# Fitting an antibody to the tail terminator

Let us begin with the surface the antibody covers. Our target is the tail terminator from Mycobacteriaceae, and the patch is mostly helical, with a strand and loops at its rim. Positively charged arginines lie across it, among aromatic rings, leucines and prolines.

The target sequence is: MTVELYDLEAPDLEDFTACWLQPLVRASTDHNVNDGFPFVLVQRITGSEYPDCGMADEIVQLDIMDNDPQSASRLHRKVHRRMLYLARYAVDVEMSDGSIANADYVRPTLLPQRMDYTNDLIIRYVARYQMGLSYVAAT

The starting antibody Fv is: VH: QVQLKESGPGILQPSQTLSLTCSFSGFDDDFWASGVSWIRQPSGKGLEWLAHIEFDDYKEYNPSLKSRLKISKDTSNNQVFLKITSVDTADTATYYCVQTIDDYWGQGTSVTVSS VL: DIVLTQSPGSLAVSLGQRATISCRASESADEYGLIFLHWYQQKPGQPPKLLIYRASKRESGIPDRFSGSGSRTDFTLTINPVEADDVATYYCQQIRDFPWTFGAGTKLEIK

A model of the two together, with the target as the first chain:
Amino acid sequence: MTVELYDLEAPDLEDFTACWLQPLVRASTDHNVNDGFPFVLVQRITGSEYPDCGMADEIVQLDIMDNDPQSASRLHRKVHRRMLYLARYAVDVEMSDGSIANADYVRPTLLPQRMDYTNDLIIRYVARYQMGLSYVAAT
Amino acid sequence: QVQLKESGPGILQPSQTLSLTCSFSGFDDDFWASGVSWIRQPSGKGLEWLAHIEFDDYKEYNPSLKSRLKISKDTSNNQVFLKITSVDTADTATYYCVQTIDDYWGQGTSVTVSS
Amino acid sequence: DIVLTQSPGSLAVSLGQRATISCRASESADEYGLIFLHWYQQKPGQPPKLLIYRASKRESGIPDRFSGSGSRTDFTLTINPVEADDVATYYCQQIRDFPWTFGAGTKLEIK
């Protein structure tokens, strides 16, 4: 057991999202690991302004990757719906360290859309979600 | 406050095309992030899902009725439309539109097909 | 298509007693750690009202006397204790796969 007092802030957005998606599709926060298709790369991004309202800029980008157009079309819709269910149904997600969190809100900031990729054989959909996460009290 | 309202012809004759409109009000920018479905219910009977449309114009249809159904949307006017061609008396029902993930239902519009 | 079979078709229950309604799915309503089975209440002249989502979770504003349980293919809605306001028809719905389907309904009456 390792407890770092300075790490009692909001849940890790990338880990939360990857754990949530993992049963549906392989999801990774590691840019350097890619074991074939389909998969989702989960990346926290920043750049939204926040100084006036005190609002956290917690945006996750999903790169939904596949090598079959029909599979990609079905998958990105399932991923999008799964993301929307987080807040609608207040779903509790077990994170990789065993802690439990849920999303207070999920706001799509980029609805899933197909994007070009340097390898023409790869189908890529990109989506972005602004999310507020809270730990659920556990043991 | 989110409200959905269906409108339609009330009464029409067999072989005509049924046109339904669902209008939305009181919702924020994220309304279209989910989808809208049409569901019908004949009087005293159960519920039957008809069609679904999503933000990017993706569509799904009840396979038993697919050849007769056309769903579309107009996002600038916050409307979804359903057409059912070649109606007969079996199409007599109350028709609902539903915003699916948030589960907002309209009050329904009654449609009677009579000869 | 996933067929939902509700039983009973109707039931009469005394005030203060327990009502139990069953819904059986022809295929699992679970997918990837989510249950896609919902319960609706419908009173005459009104649209259906969501009671229970994901088999066991109460929608906001729904009293504790409504509860749901089950997973995969077997689901139960329980109303305990039954009150006069509960006279309605109850439907289960699956949204795991298109076409989305409903059970045929269970009509609850007071004895």

Antibody residues carry the label VH or VL, and unlabelled residues belong to the target. Numbering runs sequentially along each chain, with no antibody scheme. Every structure and outcome here comes from comparing computed models, not from measurement.

## The edges of the footprint

Our first mutant combines VH Y58T, VL L34D and VL E59Y. At the start, VH Y58 rests against R77, VL L34 lies on W20 and Y85, and VL E59 forms a salt bridge with R88.

Predicted affinity is far lower, and no reliable pose emerges. Placing a charge against aromatic rings and removing a salt bridge could both be costly, but we cannot separate the effects.

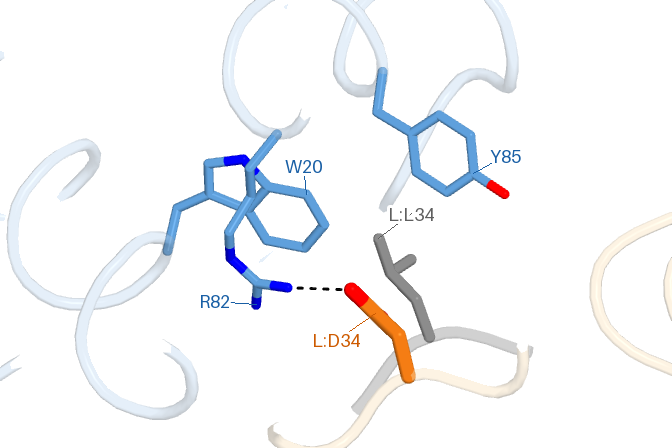
VL L34D beside W20, R82 and Y85, with the old side chain gray, the new one orange and target residues blue. Dashes in these pictures mark polar contacts in a single prediction; the description keeps to bonds found in a majority of the models.

Back on the starting design, take VH F55M with VH D102E. The phenylalanine, in CDR-H2, touches H80, L111 and P112, while the aspartate only grazes R88.

This mutant scores about level, and we keep the original. Methionine retains just the L111 contact, and glutamate stays marginal at R88. A flexible hydrophobic side chain can apparently stand in for the ring.

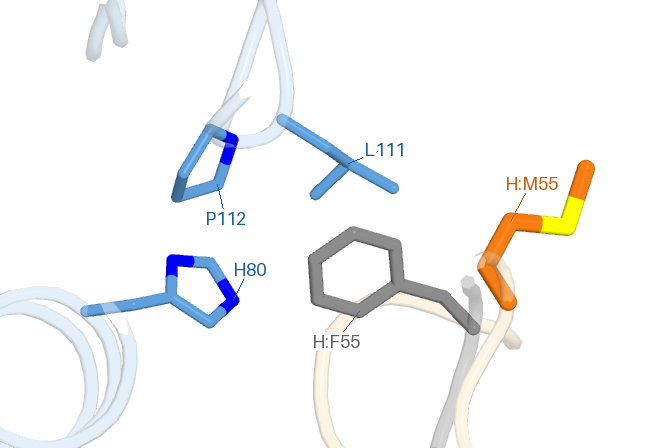
VH F55M with H80, L111 and P112.

## CDR-H2, CDR-L1 and the target's arginines

Now consider VH D30W, VH E54R and VL L34Q. VH D30 brushes R107 and P108, VH E54 pairs with R77 and R81, and VL L34 covers W20 and Y85.

The combination is predicted to be severely damaging, and the antibody cannot be placed with confidence. An arginine facing two arginines suggests repulsion, though exchanging leucine for polar glutamine may matter too.

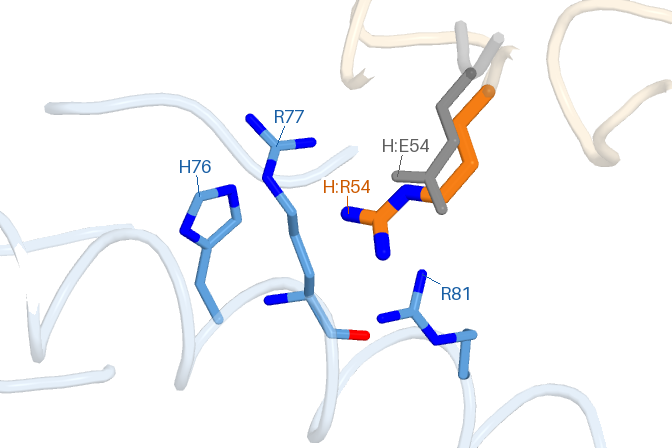
VH E54R, laid onto the earlier design's pose, near H76, R77 and R81.

Next come VH D103T, VL Y32K and VL R54F. VH D103 scarcely reaches R88. VL Y32 lies against P23 and L24 and makes a backbone hydrogen bond to R82, while VL R54 leans on Y89.

These substitutions are predicted to be tolerated, with no real gain, and are left behind. Lysine keeps the tyrosine's contacts, threonine hydrogen-bonds to R88, and phenylalanine touches Y85 and Y89. VH I101 also gains a backbone hydrogen bond to Y89, and VH D102 a salt bridge with R88. The contacts do not explain why these additions bring no benefit.

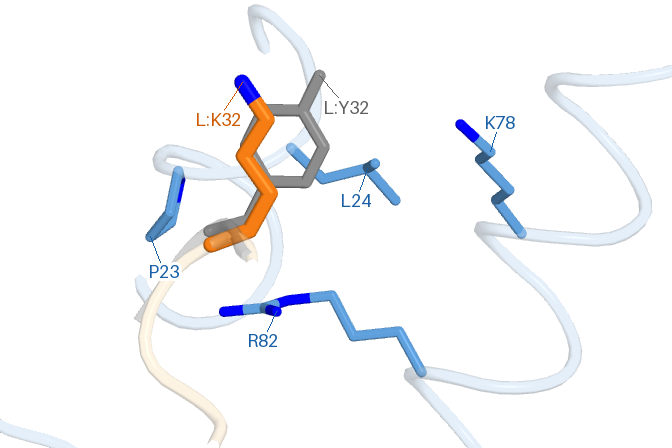
VL Y32K among P23, L24, K78 and R82.

What about VH E54D with VH Y58D? The glutamate bridges R77 and R81, and the tyrosine lies along R77.

This pair ranks far lower than the starting design and yields no dependable pose. Negative charge alone seems insufficient here: the shorter acid may not reach its partners, or R77 may need a ring beside it.

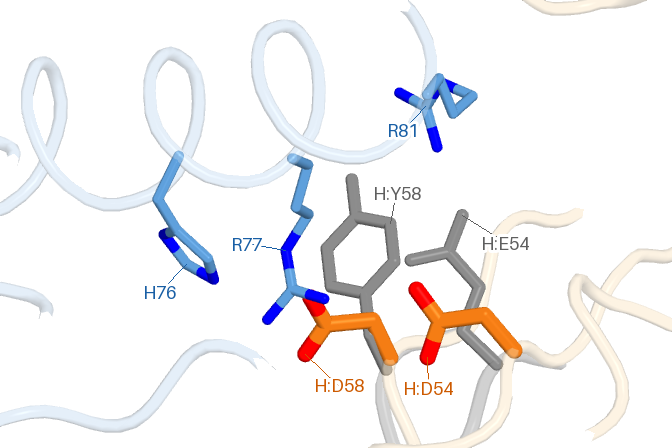
VH Y58D and VH E54D, laid onto the earlier design's pose, with H76, R77 and R81.

Another mutant pairs VH S34A with VH Y58H. The serine lightly touches L84, and the tyrosine, again, flanks R77.

It is predicted to bind more tightly and becomes the best design so far. Alanine stays peripheral, and histidine keeps a ring against R77, which threonine and aspartate cannot offer. VH D56 gains a hydrogen bond to H76, and VL R54 one to the Y89 backbone. Meanwhile VH A33 leaves P108, and the salt bridges from VH E54 to R77 and VL E31 to K78 disappear. The benefit may lie in this rearrangement, but neither substitution can claim it alone.

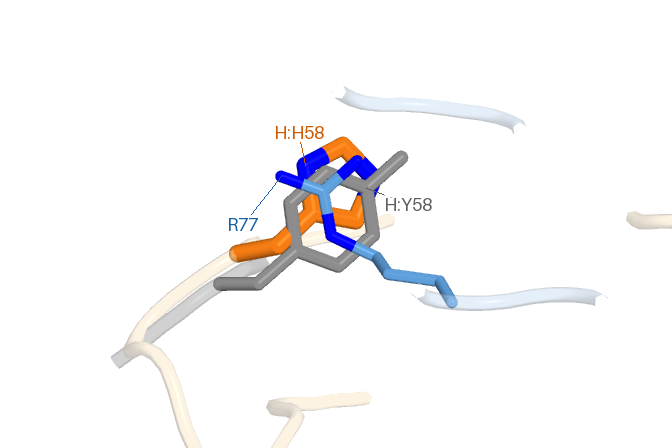
VH Y58H next to R77.

## The light chain around Y85

On that background we add VL E31D and VL F36L, both in CDR-L1. The glutamate now only skims K78, and the phenylalanine sits against Y85.

Predicted affinity is higher, so both are carried forward. Aspartate makes glancing contact with R82 and Y85, while leucine touches both Y85 and Y89. Perhaps the smaller, branched side chain fits these tyrosines better, although the aspartate may contribute.

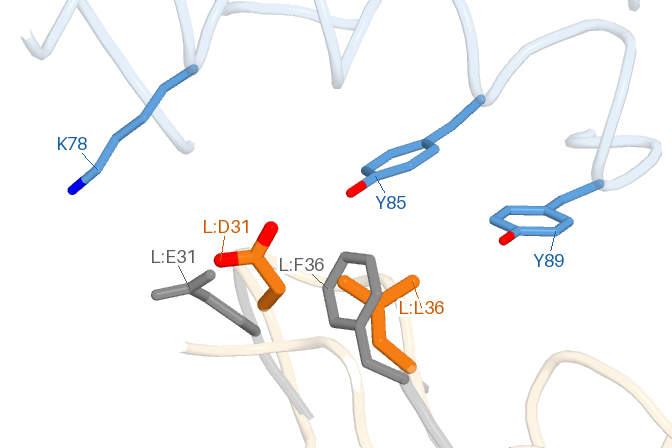
VL F36L and VL E31D with K78, Y85 and Y89.

Staying in this loop, take VL Y32F and VL L34N. The tyrosine meets P23, L24 and R82, and the leucine spans W20 and Y85.

The mutant scores far below the best design so far. Phenylalanine preserves the tyrosine's contacts, but asparagine holds only W20, and the pose shifts. VL L36 loses Y89, and the recently gained hydrogen bonds from VH D56 and VL R54 vanish. The likelier culprit is a polar amide replacing leucine on an aromatic surface.

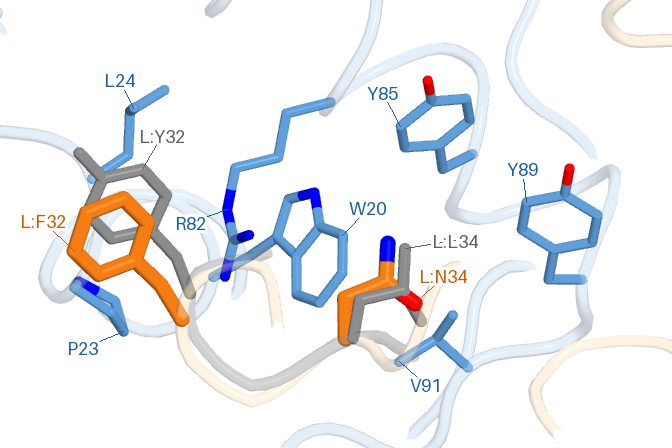
VL Y32F and VL L34N with target residues including W20, P23, L24 and Y85.

## From R81 across to Y89

We turn to VH E54R, VH D102N and VL Y53F. VH E54 pairs with R81, VH D102 sits at the fringe of R88, and the framework residue VL Y53 contacts Y89.

This mutant is predicted to bind more weakly and is dropped. Asparagine and phenylalanine behave like their predecessors. The arginine hydrogen-bonds to H76 and lies against R77, and VH H58 gains a hydrogen bond to R77. However, the R81 salt bridge is gone, VH D56 loses its bonds to H76 and R77, and VH F55 leaves H80. Charge reversal probably unsettles the loop.

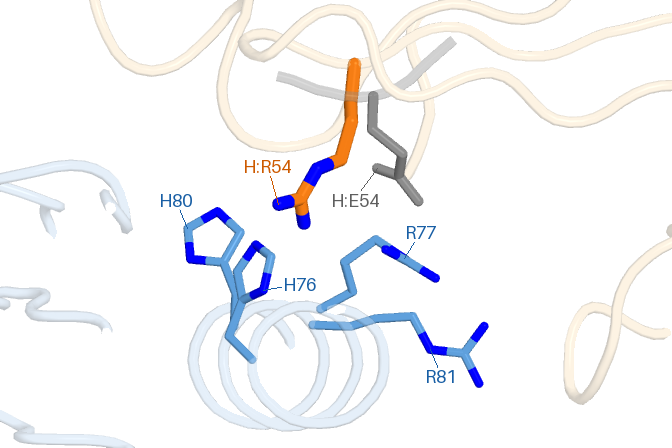
VH E54R among H76, R77, H80 and R81.

Now take VH D30N, VL H38F and VL R54V. In the best design so far, VH D30 rests on R107. VL H38 and VL R54 both touch Y89 and hydrogen-bond to it, the arginine to its backbone.

The trio is predicted to be advantageous, and we keep all three. Asparagine moves to P108. Phenylalanine and valine give up the hydrogen bonds but stay against Y89, while VL K57 now bonds to the backbones of Y89 and A90, and VL L34 reaches V91. Y89 may suit nonpolar neighbours when another residue satisfies its backbone, though no substitution is isolated here.

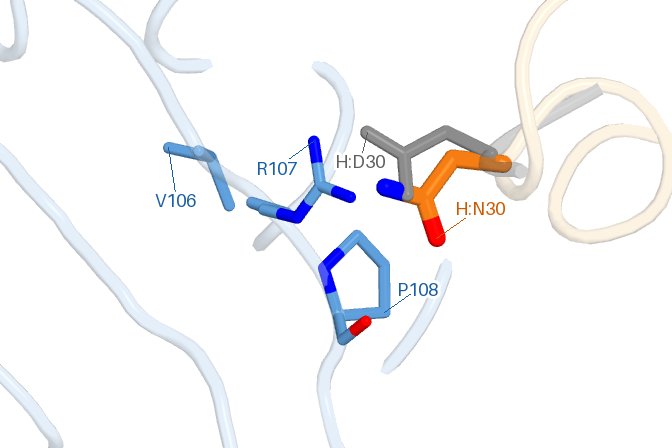
VH D30N beside V106, R107 and P108.

## The hydrophobic patches at L111 and W20

Our next pair is VH F55Y and VL L34G. The phenylalanine covers H80, L111 and P112, and the leucine covers W20, Y85 and V91.

Predicted affinity is much lower. Tyrosine keeps the ring's contacts, adds H76 and R77, and hydrogen-bonds to H76 as VH D56 loses that bond. Glycine merely grazes R82, VL L36 loses Y89, and VL D31 loses the backbone hydrogen bond it now makes to R82. Stripping the leucine from its hydrophobic patch looks the more probable cause.

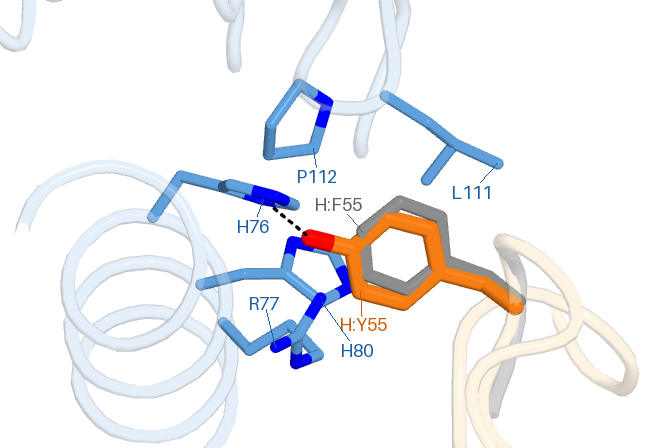
VH F55Y with H76, R77, H80, L111 and P112.

Returning to the best design so far, we try VH N30A, VL Y32N and VL L36S. VH N30 touches P108, VL Y32 meets P23, L24 and R82, and VL L36 lies against Y85 and Y89.

The mutant ranks lower. Asparagine keeps the tyrosine's contacts, but alanine hardly reaches P108, serine finds no lasting partner, and VL L34 trades V91 for Y89. Lost hydrophobic contact at the two target tyrosines is a plausible reason.

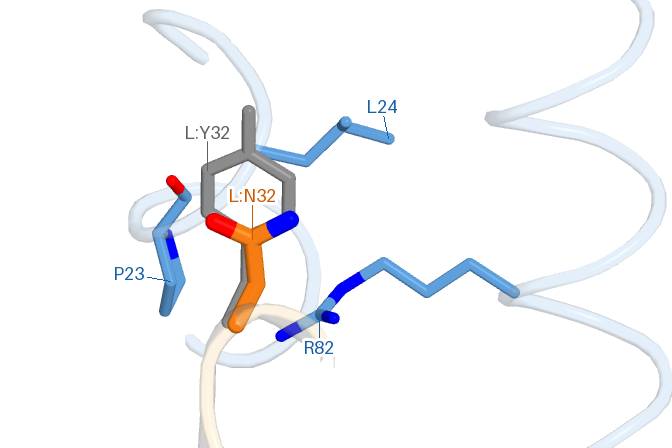
VL Y32N near P23, L24 and R82.

Consider next VH N30S, VH F55Y and VH I101L. The first two positions contact P108 and the patch around L111, respectively. VH I101, in CDR-H3, nestles against L84, Y85 and R88, with a backbone hydrogen bond to R88.

Predicted affinity is essentially unchanged, and nothing is adopted. Leucine reproduces the isoleucine's contacts, serine lets go of P108, and tyrosine again takes over the H76 hydrogen bond from VH D56. Because VH F55Y is tolerated here, its earlier partner, VL L34G, probably accounts for that mutant's steep drop.

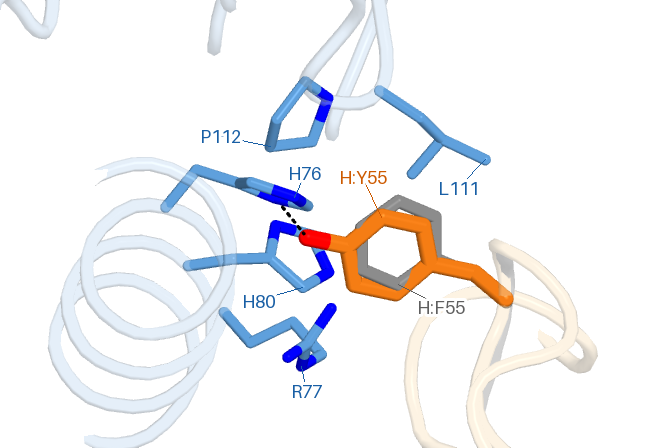
VH F55Y shown against H76, R77, H80, L111 and P112.

Now we combine VH N30V, VH F55A and VL D31G. The asparagine touches P108, the phenylalanine spans H80, L111 and P112, and the aspartate makes its backbone hydrogen bond to R82.

This mutant is predicted to bind far more weakly. Valine holds P108, but alanine only brushes L111, and glycine has no stable contact. VL Y32 moves from P23 and L24 to K78 and Y85, and VL L34 loses V91. Both the missing ring and a looser CDR-L1 could contribute.

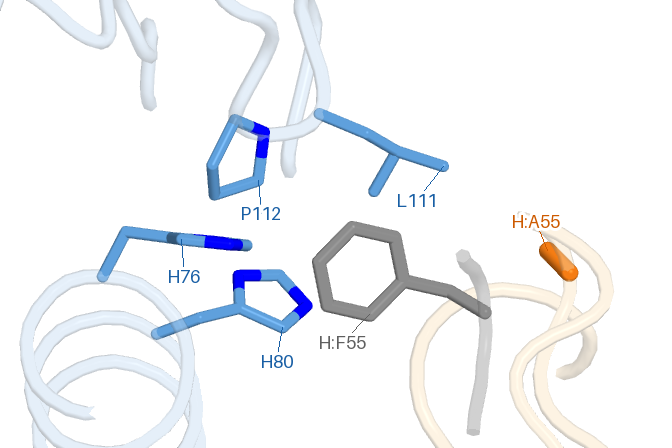
VH F55A with H76, H80, L111 and P112.

## The whole interface

The best design overall carries VH D30N, VH S34A and VH Y58H, together with VL E31D, VL F36L, VL H38F and VL R54V. It ranks far higher than the start, and its interface is predicted with confidence.

Its sequence is: VH: QVQLKESGPGILQPSQTLSLTCSFSGFDDNFWAAGVSWIRQPSGKGLEWLAHIEFDDHKEYNPSLKSRLKISKDTSNNQVFLKITSVDTADTATYYCVQTIDDYWGQGTSVTVSS VL: DIVLTQSPGSLAVSLGQRATISCRASESADDYGLILLFWYQQKPGQPPKLLIYVASKRESGIPDRFSGSGSRTDFTLTINPVEADDVATYYCQQIRDFPWTFGAGTKLEIK

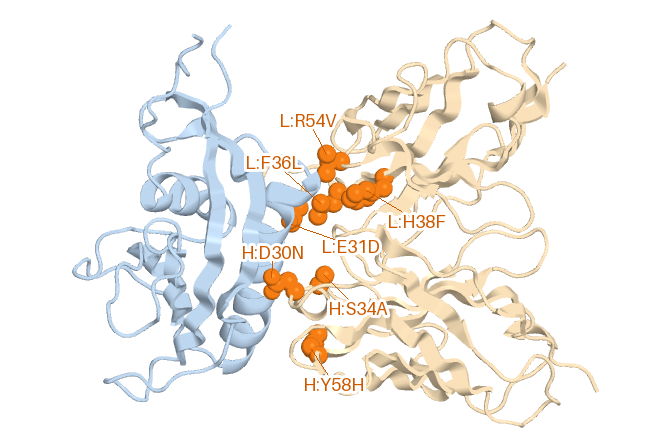
The final complex, with the target pale blue, the antibody pale orange and side chains that differ from the start as orange spheres.

So what does this target want? Since substitutions always arrive in groups, our answer is an inference. The predictions favor hydrophobic cover for W20, Y85 and Y89: leucine at VL 34 above all, supported by VL L36, VL F38, VL Y53 and VL V54. In CDR-H2 they favor acids, VH E54 facing R81 and VH D56 facing R77, with a ring at VH 58 and a large aromatic or hydrophobic side chain at VH 55. At VH 101, either isoleucine or leucine suits L84 and Y85, while VL E59 pairs with R88 and VL K57 bonds to the nearby backbone. VL 32 keeps its contacts with quite different side chains.

The predictions argue against small or polar residues at VL 34 and VL 36, a positive charge at VH 54, and cutting back the CDR-H2 side chains that reach the target.